User: How does this 73-residue minibinder sit on its target, an SCO family protein from Nocardiopsaceae?

Target: MRITMPLAGGLALLAALTACSGPGSQPGDDSPYTGTEIDGAFTLPSITFTDNKGEDYDLKADSEGVTTAVFFGFTNCPDICPTTMADMAQAVDKLDADQRERFKVVFVTADPDRDDPKLLDMWLSSFNPDFTGLTGSIDDTDKAASDLGISVERPEDREGDYQVGHGSQTLVFSPEGESELMWNYGTEPDAIADDLKLLLKEDDAQ

Starting design: SYDHEKPINEAREYLKGQPLLLEILEQIVSLYRREIAQIDDEDDLDRDEKNLSKKLKRFRAFAKGKYEKLLAQ

Here is the predicted structure of the unmutated complex.
């Protein structure tokens, strides 16, 4: 009986190294997307807002048939919101005409007390005239944010110059209203555009 | 070392005639300057300046795109 193979401990160490290798696999290395894949995590809720043209907009029904990016922000946000919308505008400009027709950007205000349809229209059109802005009641806004896993925090006293806390991620939904992708704040315009081109190509294969 | 003033000044030039976007740019610049001035840690300073430099350059690229569309009219 050979008891002279101290490499039995080495085999156990190799098995431990193999187990450690599993966590070393990066999700981004396995995904064709820069964004985080969130297939089936969220569904667009059937909640009616008023859009930036003053028309009713049901977040689920009126987004059906197009790939839709949803971002919660507000026009008095000094940095995160305008830089996100600028990045999105640059990404959309990298799409061809057919791709742009199959994609929609929806900005839901987390501050409906200050953001009426006219203000949303003026603010969003400075970035891209095709961006849709939605405003509604606080309750409907909070319901939509909660359904989509986006935090919203408002001060109790909303007089004067106040800020609204909100999640800064952008969620991307299929033409059927099911979540597919999430972009964290700071995702570069080229990466957004590349992800969108891939998503829209998959829609063609459907 | 990052030259933040050059991309800021270039963005201002691109956004002439766009008063809302100029106001947004100045808000971003004001926040950037205040944040940088308050950083004491050398590693935090380098990281934060790098991130802010990327943000400013991306907004300049956006501003340049707006300007180029205006020229094409």
């Amino acid at each position: 009986m050979r008891i002279t193979m101290p490499l039995a401990g080495g085999l156990a160490l190799l098995a431990a190294l193999t187990a450690c290798s599993g966590p070393g696999s990066q999700p981004g290395d396995d995904s064709p997307y820069t964004g985080t894949e969130i297939d089936g995590a969220f569904t667009l809720p059937s909640i009616t807002f008023t859009d930036n043209k003053g028309e009713d907009y049901d977040l689920k029904a009126d987004s059906e048939g197009v790939t839709t990016a949803v971002f919660f922000g507000f026009t008095n946000c000094p940095d995160i919101c305008p830089t996100t919308m600028a990045d999105m505008a640059q990404a959309v400009d990298k799409l061809d005409a057919d791709q742009r027709e199959r994609f929609k950007v929806v900005f839901v205000t987390a501050d409906p007390d200050r953001d009426d349809p006219k203000l949303l229209d003026m603010w969003l059109s400075s970035f891209n005239p095709d961006f849709t802005g939605l405003t509604g009641s606080i309750d409907d806004t909070d319901k939509a944010a909660s359904d989509l896993g986006i935090s919203v925090e408002r001060p109790e006293d909303r007089e004067g110059d106040y800020q609204v806390g909100h999640g800064s991620q952008t969620l991307v939904f299929s033409p059927e209203g099911e979540s597919e992708l999430m972009w964290n704040y700071g995702t570069e315009p080229d990466a957004i555009a590349d992800d969108l081109k891939l998503l829209l190509k998959e829609d063609d294969a459907q | 070392s990052y030259d933040h003033e050059k991309p800021i000044n270039e963005a201002r030039e691109y956004l002439k005639g766009q008063p809302l976007l100029l106001e947004i740019l100045e808000q971003i610049v004001s926040l950037y300057r205040r944040e940088i001035a308050q950083i004491d840690d050398e590693d935090d300073l380098d990281r934060d300046e790098k991130n802010l430099s990327k943000k400013l350059k991306r907004f300049r690229a956006f501003a340049k795109g707006k300007y180029e569309k205006l020229l094409a009219q």

Advisor: It uses its second and third helices. On the second, L20, L21 and I24 cover target P82, M122, W123, S126 and F127, while L31 meets a target loop at P78 and D79. On the third, F59 and F62 rest on target A86, and K55, R58 and K69 form salt bridges with target D79, D87 and D93, respectively. Every structure, gain and loss here is computed rather than measured.

User: The first round combines K55I and A61G. Binder K55 touches target T83 as well as D79, and A61 grazes target Q90. Is the variant predicted to bind better?

Advisor: No, far worse, with no reliable placement on the target. Losing the salt bridge may matter, as may glycine loosening the helix, but the effects can't be separated.

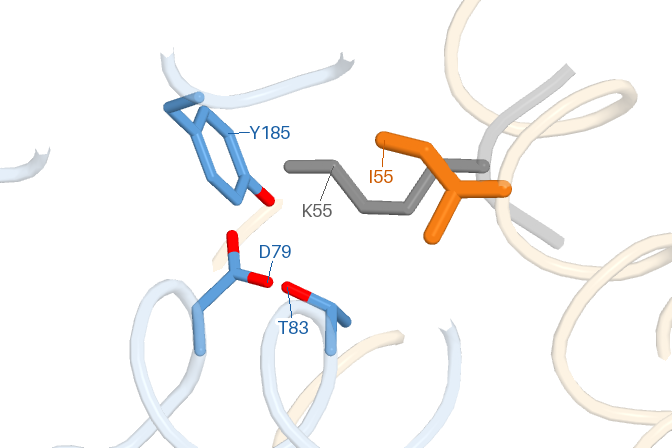
K55I is overlaid on the earlier pose, with the old side chain gray, the new one orange, and target D79, T83 and Y185 blue. Here and below, any dashes link polar atoms that lie close in one sampled model; the text follows the consensus of the predictions, so the two can differ.

User: Binder F59 rests on target A86. Is predicted binding gained or reduced with F59Y?

Advisor: Sharply reduced, and no convincing complex forms. The added hydroxyl may be buried without a suitable partner.

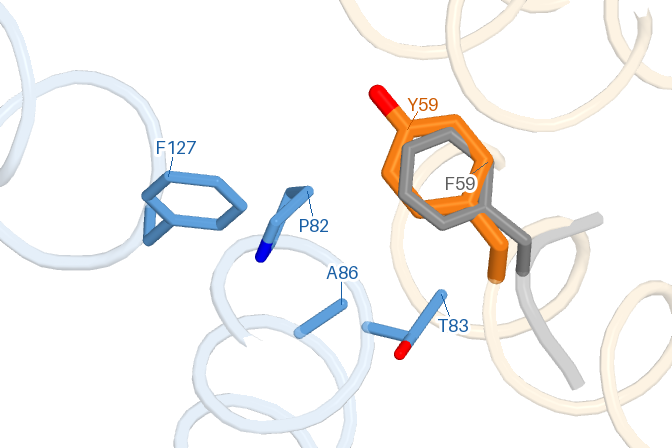
F59Y is overlaid on the earlier pose beside target P82, T83, A86 and F127.

User: Binder L21 lies against target S126 and F127, and A61 skims target Q90. How do L21H and A61N together change affinity?

Advisor: They are expected to lower it greatly, and the pose becomes uncertain. Histidine may suit the greasy patch poorly, though asparagine could also weaken the helix.

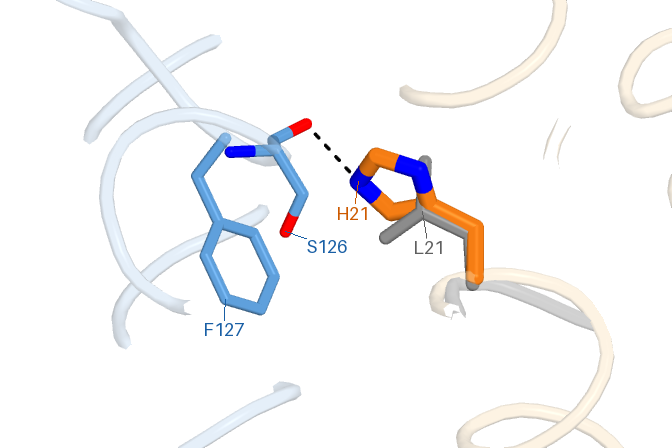
L21H is shown with target S126 and F127.

User: Next come L31Y and D40K. Binder L31 touches target P78 and D79, while D40, in a binder loop, has no lasting contact. True or false: this variant binds less tightly than the start.

Advisor: False; it is predicted to bind more tightly and becomes the current lead, with both swaps. Y31 touches the same residues, and its ring may cover the proline better, although D40K could contribute too.

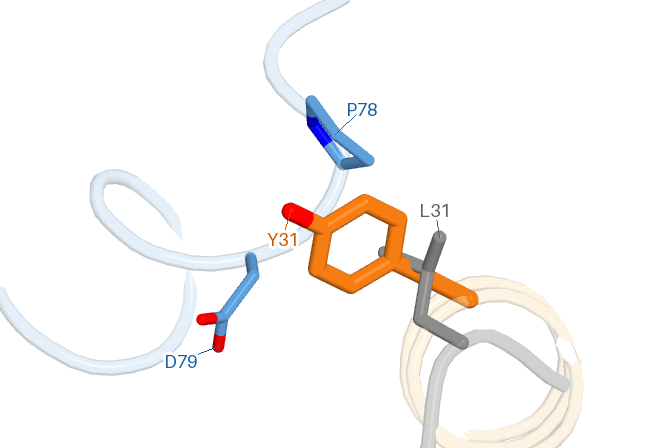
L31Y is shown with target P78 and D79.

User: With binder Y31 on target P78 and D79, does Y31I give better binding?

Advisor: No, the prediction is far worse. I31 keeps P78 but loses D79; binder I28 also leaves target P82, while L20 gains target W123. A short, branched side chain probably spans this loop less well than a ring.

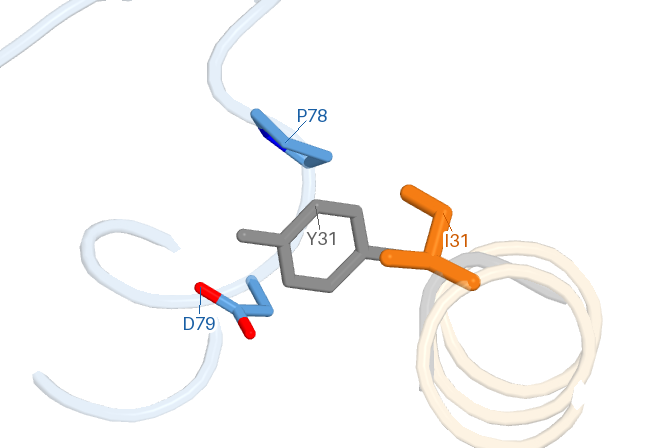
Y31I is shown with target P78 and D79.

User: Binder F62 nestles among target A86, A89, Q90 and F127, and its backbone hydrogen-bonds to Q90. Is binding gained or reduced with F62Y?

Advisor: Greatly reduced in the prediction, with no dependable pose. This largely nonpolar pocket may not accommodate a hydroxyl.

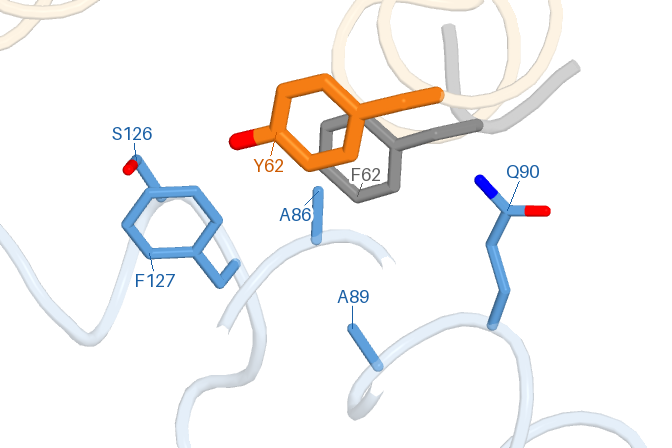
F62Y is shown with target A86, A89, Q90, S126 and F127.

User: Y14, on the binder's first helix, makes no consistent target contact. How does Y14A change affinity?

Advisor: Computed affinity drops steeply, and the binder finds no clear placement. Target contacts don't explain this; perhaps the tyrosine supports the binder's own fold.

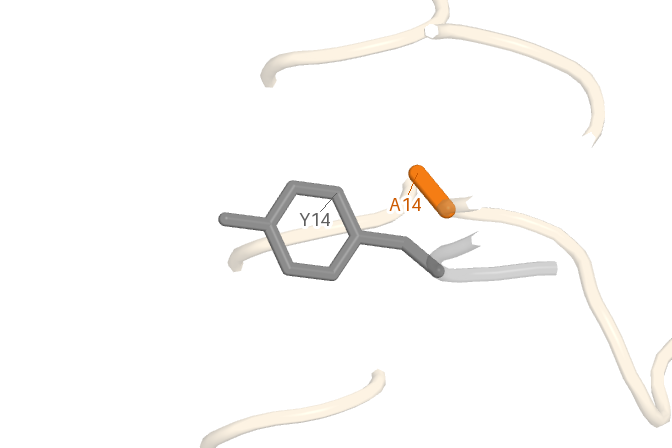
Y14A is shown with no target residue close enough to draw.

User: Binder L21 sits on target S126 and F127. True or false: with L21Q alone, the variant binds less tightly than the current lead.

Advisor: True, it is modelled to bind far less tightly, without a settled pose. Like the histidine variant, this suggests that target F127 needs a hydrophobic neighbour here.

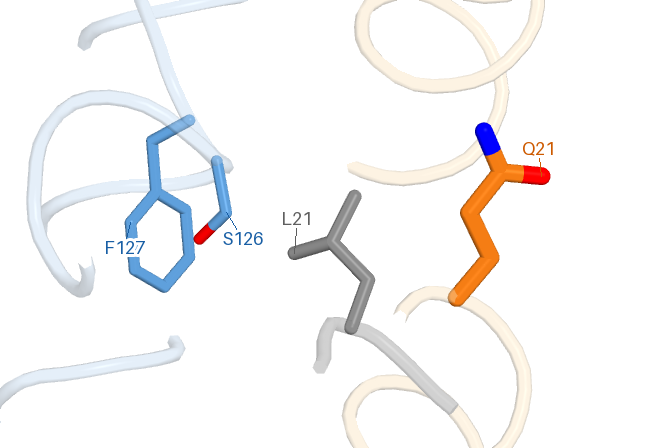
L21Q is overlaid on the earlier pose beside target S126 and F127.

User: Binder Y32 leans on target D79 and hydrogen-bonds to it. Does the design bind better with Y32F?

Advisor: No, predicted binding is much worse. F32 still touches D79 but lacks the hydroxyl, which points to the hydrogen bond as the valuable part.

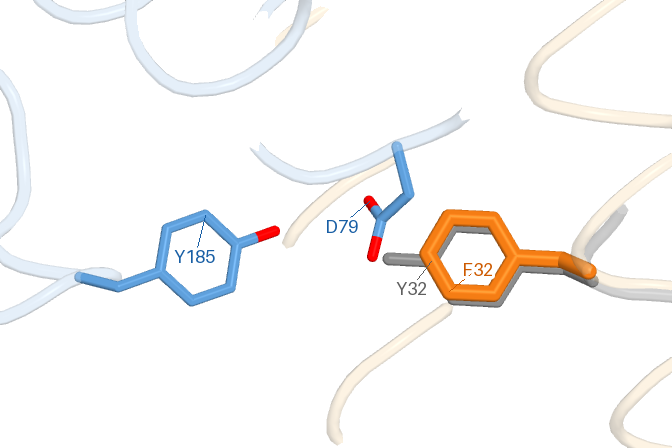
Y32F is shown with target D79 and Y185.

User: D48, on the binder's third helix, has no stable target contact. Is binding gained or reduced with D48Y?

Advisor: Gained, by prediction, so the swap joins the current lead. Y48 has no stable contact either, but binder R58 adds a salt bridge to target E188. The effect may be indirect, perhaps from shedding negative charge opposite an acidic surface.

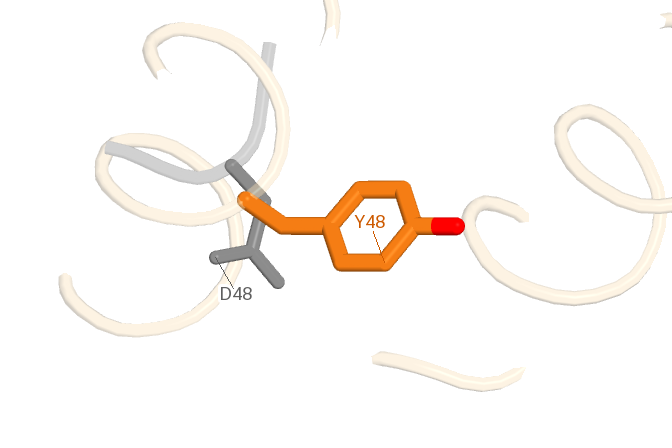
D48Y is shown with no target residue near enough to draw.

User: Binder D46 makes no regular contact, and F59 rests on target A86. How do D46E and F59W together change affinity?

Advisor: They raise the computed affinity, and both carry forward. W59 reaches target P82, T83 and A86 and hydrogen-bonds to T83, while E46 stays off the interface. Binder K55 settles against target D79 and T83 and hydrogen-bonds to Y185, though R58 loses its bridge to target E188. Tryptophan's ring NH may find a partner that tyrosine's hydroxyl can't, but neither swap is tested alone.

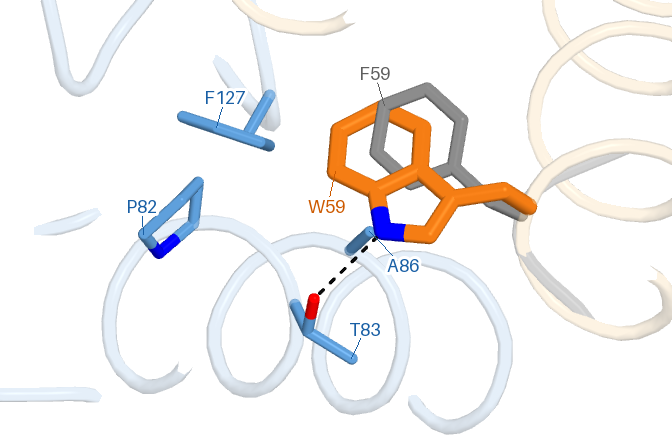
F59W is shown with target P82, T83, A86 and F127.

User: Binder Y32 still touches and hydrogen-bonds to target D79. True or false: the Y32N variant binds less tightly than the current lead.

Advisor: False; it is expected to bind more tightly and takes over as the current lead. N32 keeps the hydrogen bond without the ring's packing. Binder I28 now touches D79, and K55 loses its bond to target Y185. Taken with Y32F, this suggests that a donor matters more here than a ring.

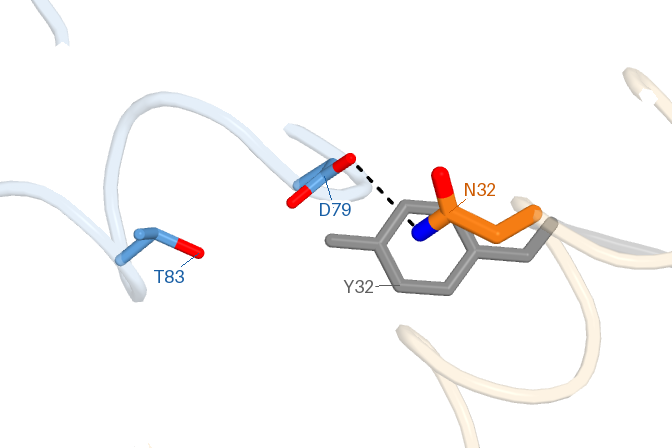
Y32N is shown with target D79 and T83.

User: Binder L20 covers target M122 and S126, while K55 pairs with target D79 and touches T83. Is binding better with L20E and K55I?

Advisor: No, it is predicted to be far worse, with no trustworthy pose. Putting a charge beside methionine and removing a salt bridge could each hurt. Both variants carrying K55I fare badly, but neither isolates it.

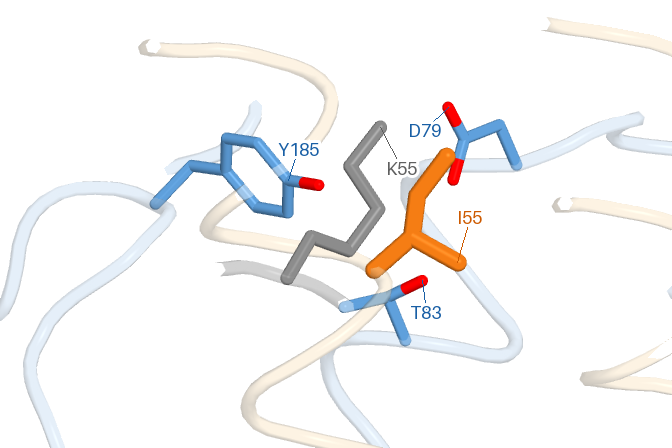
K55I is overlaid on the earlier pose beside target D79, T83 and Y185.

User: Binder F62 occupies the pocket of target A86, A89, Q90 and F127. Is binding gained or reduced with F62T?

Advisor: Modelled binding is heavily reduced, and the placement is unresolved. Threonine is probably too small and polar to replace the ring.

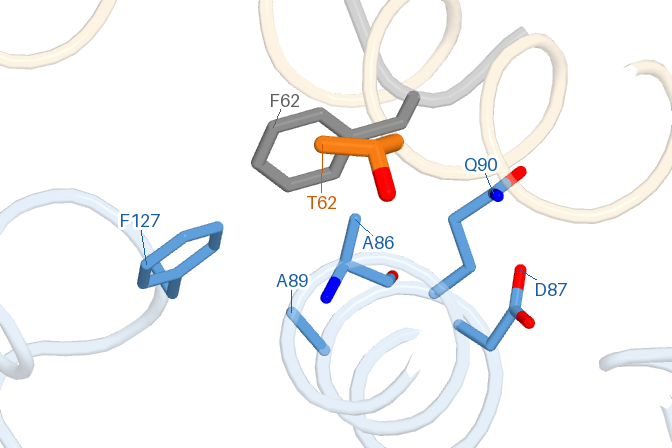
F62T is overlaid on the earlier pose beside target A86, D87, A89, Q90 and F127.

User: With binder F62 in that pocket and K55 on target D79 and T83, how do K55Y and F62W change affinity?

Advisor: They are predicted to lower it sharply, leaving no credible pose. Tryptophan may overfill the pocket, and tyrosine can't form the salt bridge; either could be responsible.

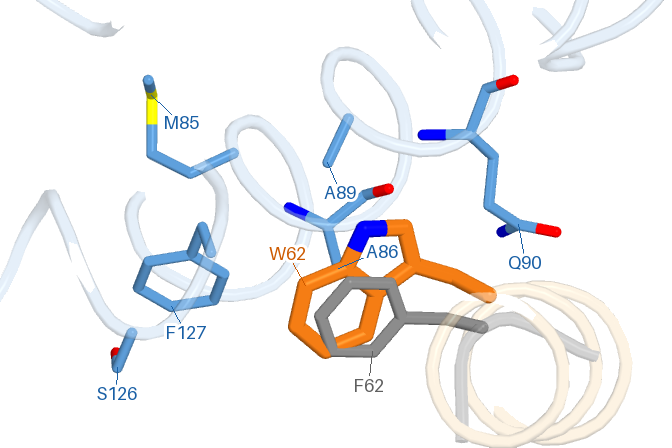
F62W is overlaid on the earlier pose beside target M85, A86, A89, Q90, S126 and F127.

User: Which design comes out best overall?

Advisor: The one carrying L31Y, Y32N, D40K, D46E, D48Y and F59W. It is predicted to bind far better than the start, with a confidently modelled interface.

Its sequence is: SYDHEKPINEAREYLKGQPLLLEILEQIVSYNRREIAQIKDEDDLERYEKNLSKKLKRWRAFAKGKYEKLLAQ

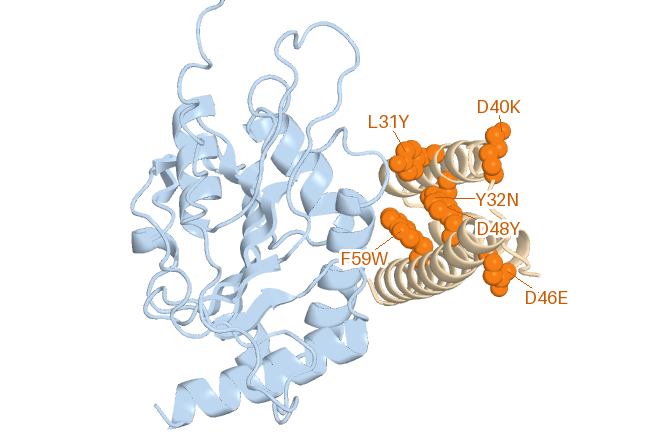
The whole final complex is shown with the target pale blue, the binder pale orange, and side chains that differ from the start as orange spheres.

User: What does this target want from a binder?

Advisor: The predictions favor a hydrophobic centre, with binder L21, I24 and F62 around target F127 and L20 alongside. At the target's P78 and D79 loop, they favor tyrosine at binder position 31 and a hydrogen-bond donor at 32, preferably asparagine. The best design also has tryptophan at 59, bonding to target T83, and keeps K55, R58 and K69 opposite the target's aspartates. Away from the contacts, tyrosine is favored at binder positions 14 and 48.

They argue against polar residues at 21, isoleucine at 31, phenylalanine at 32, tyrosine at 59, and tyrosine or threonine at 62. Glutamate at 20, tryptophan at 62 and replacing K55 also look risky, though that evidence comes only from paired swaps.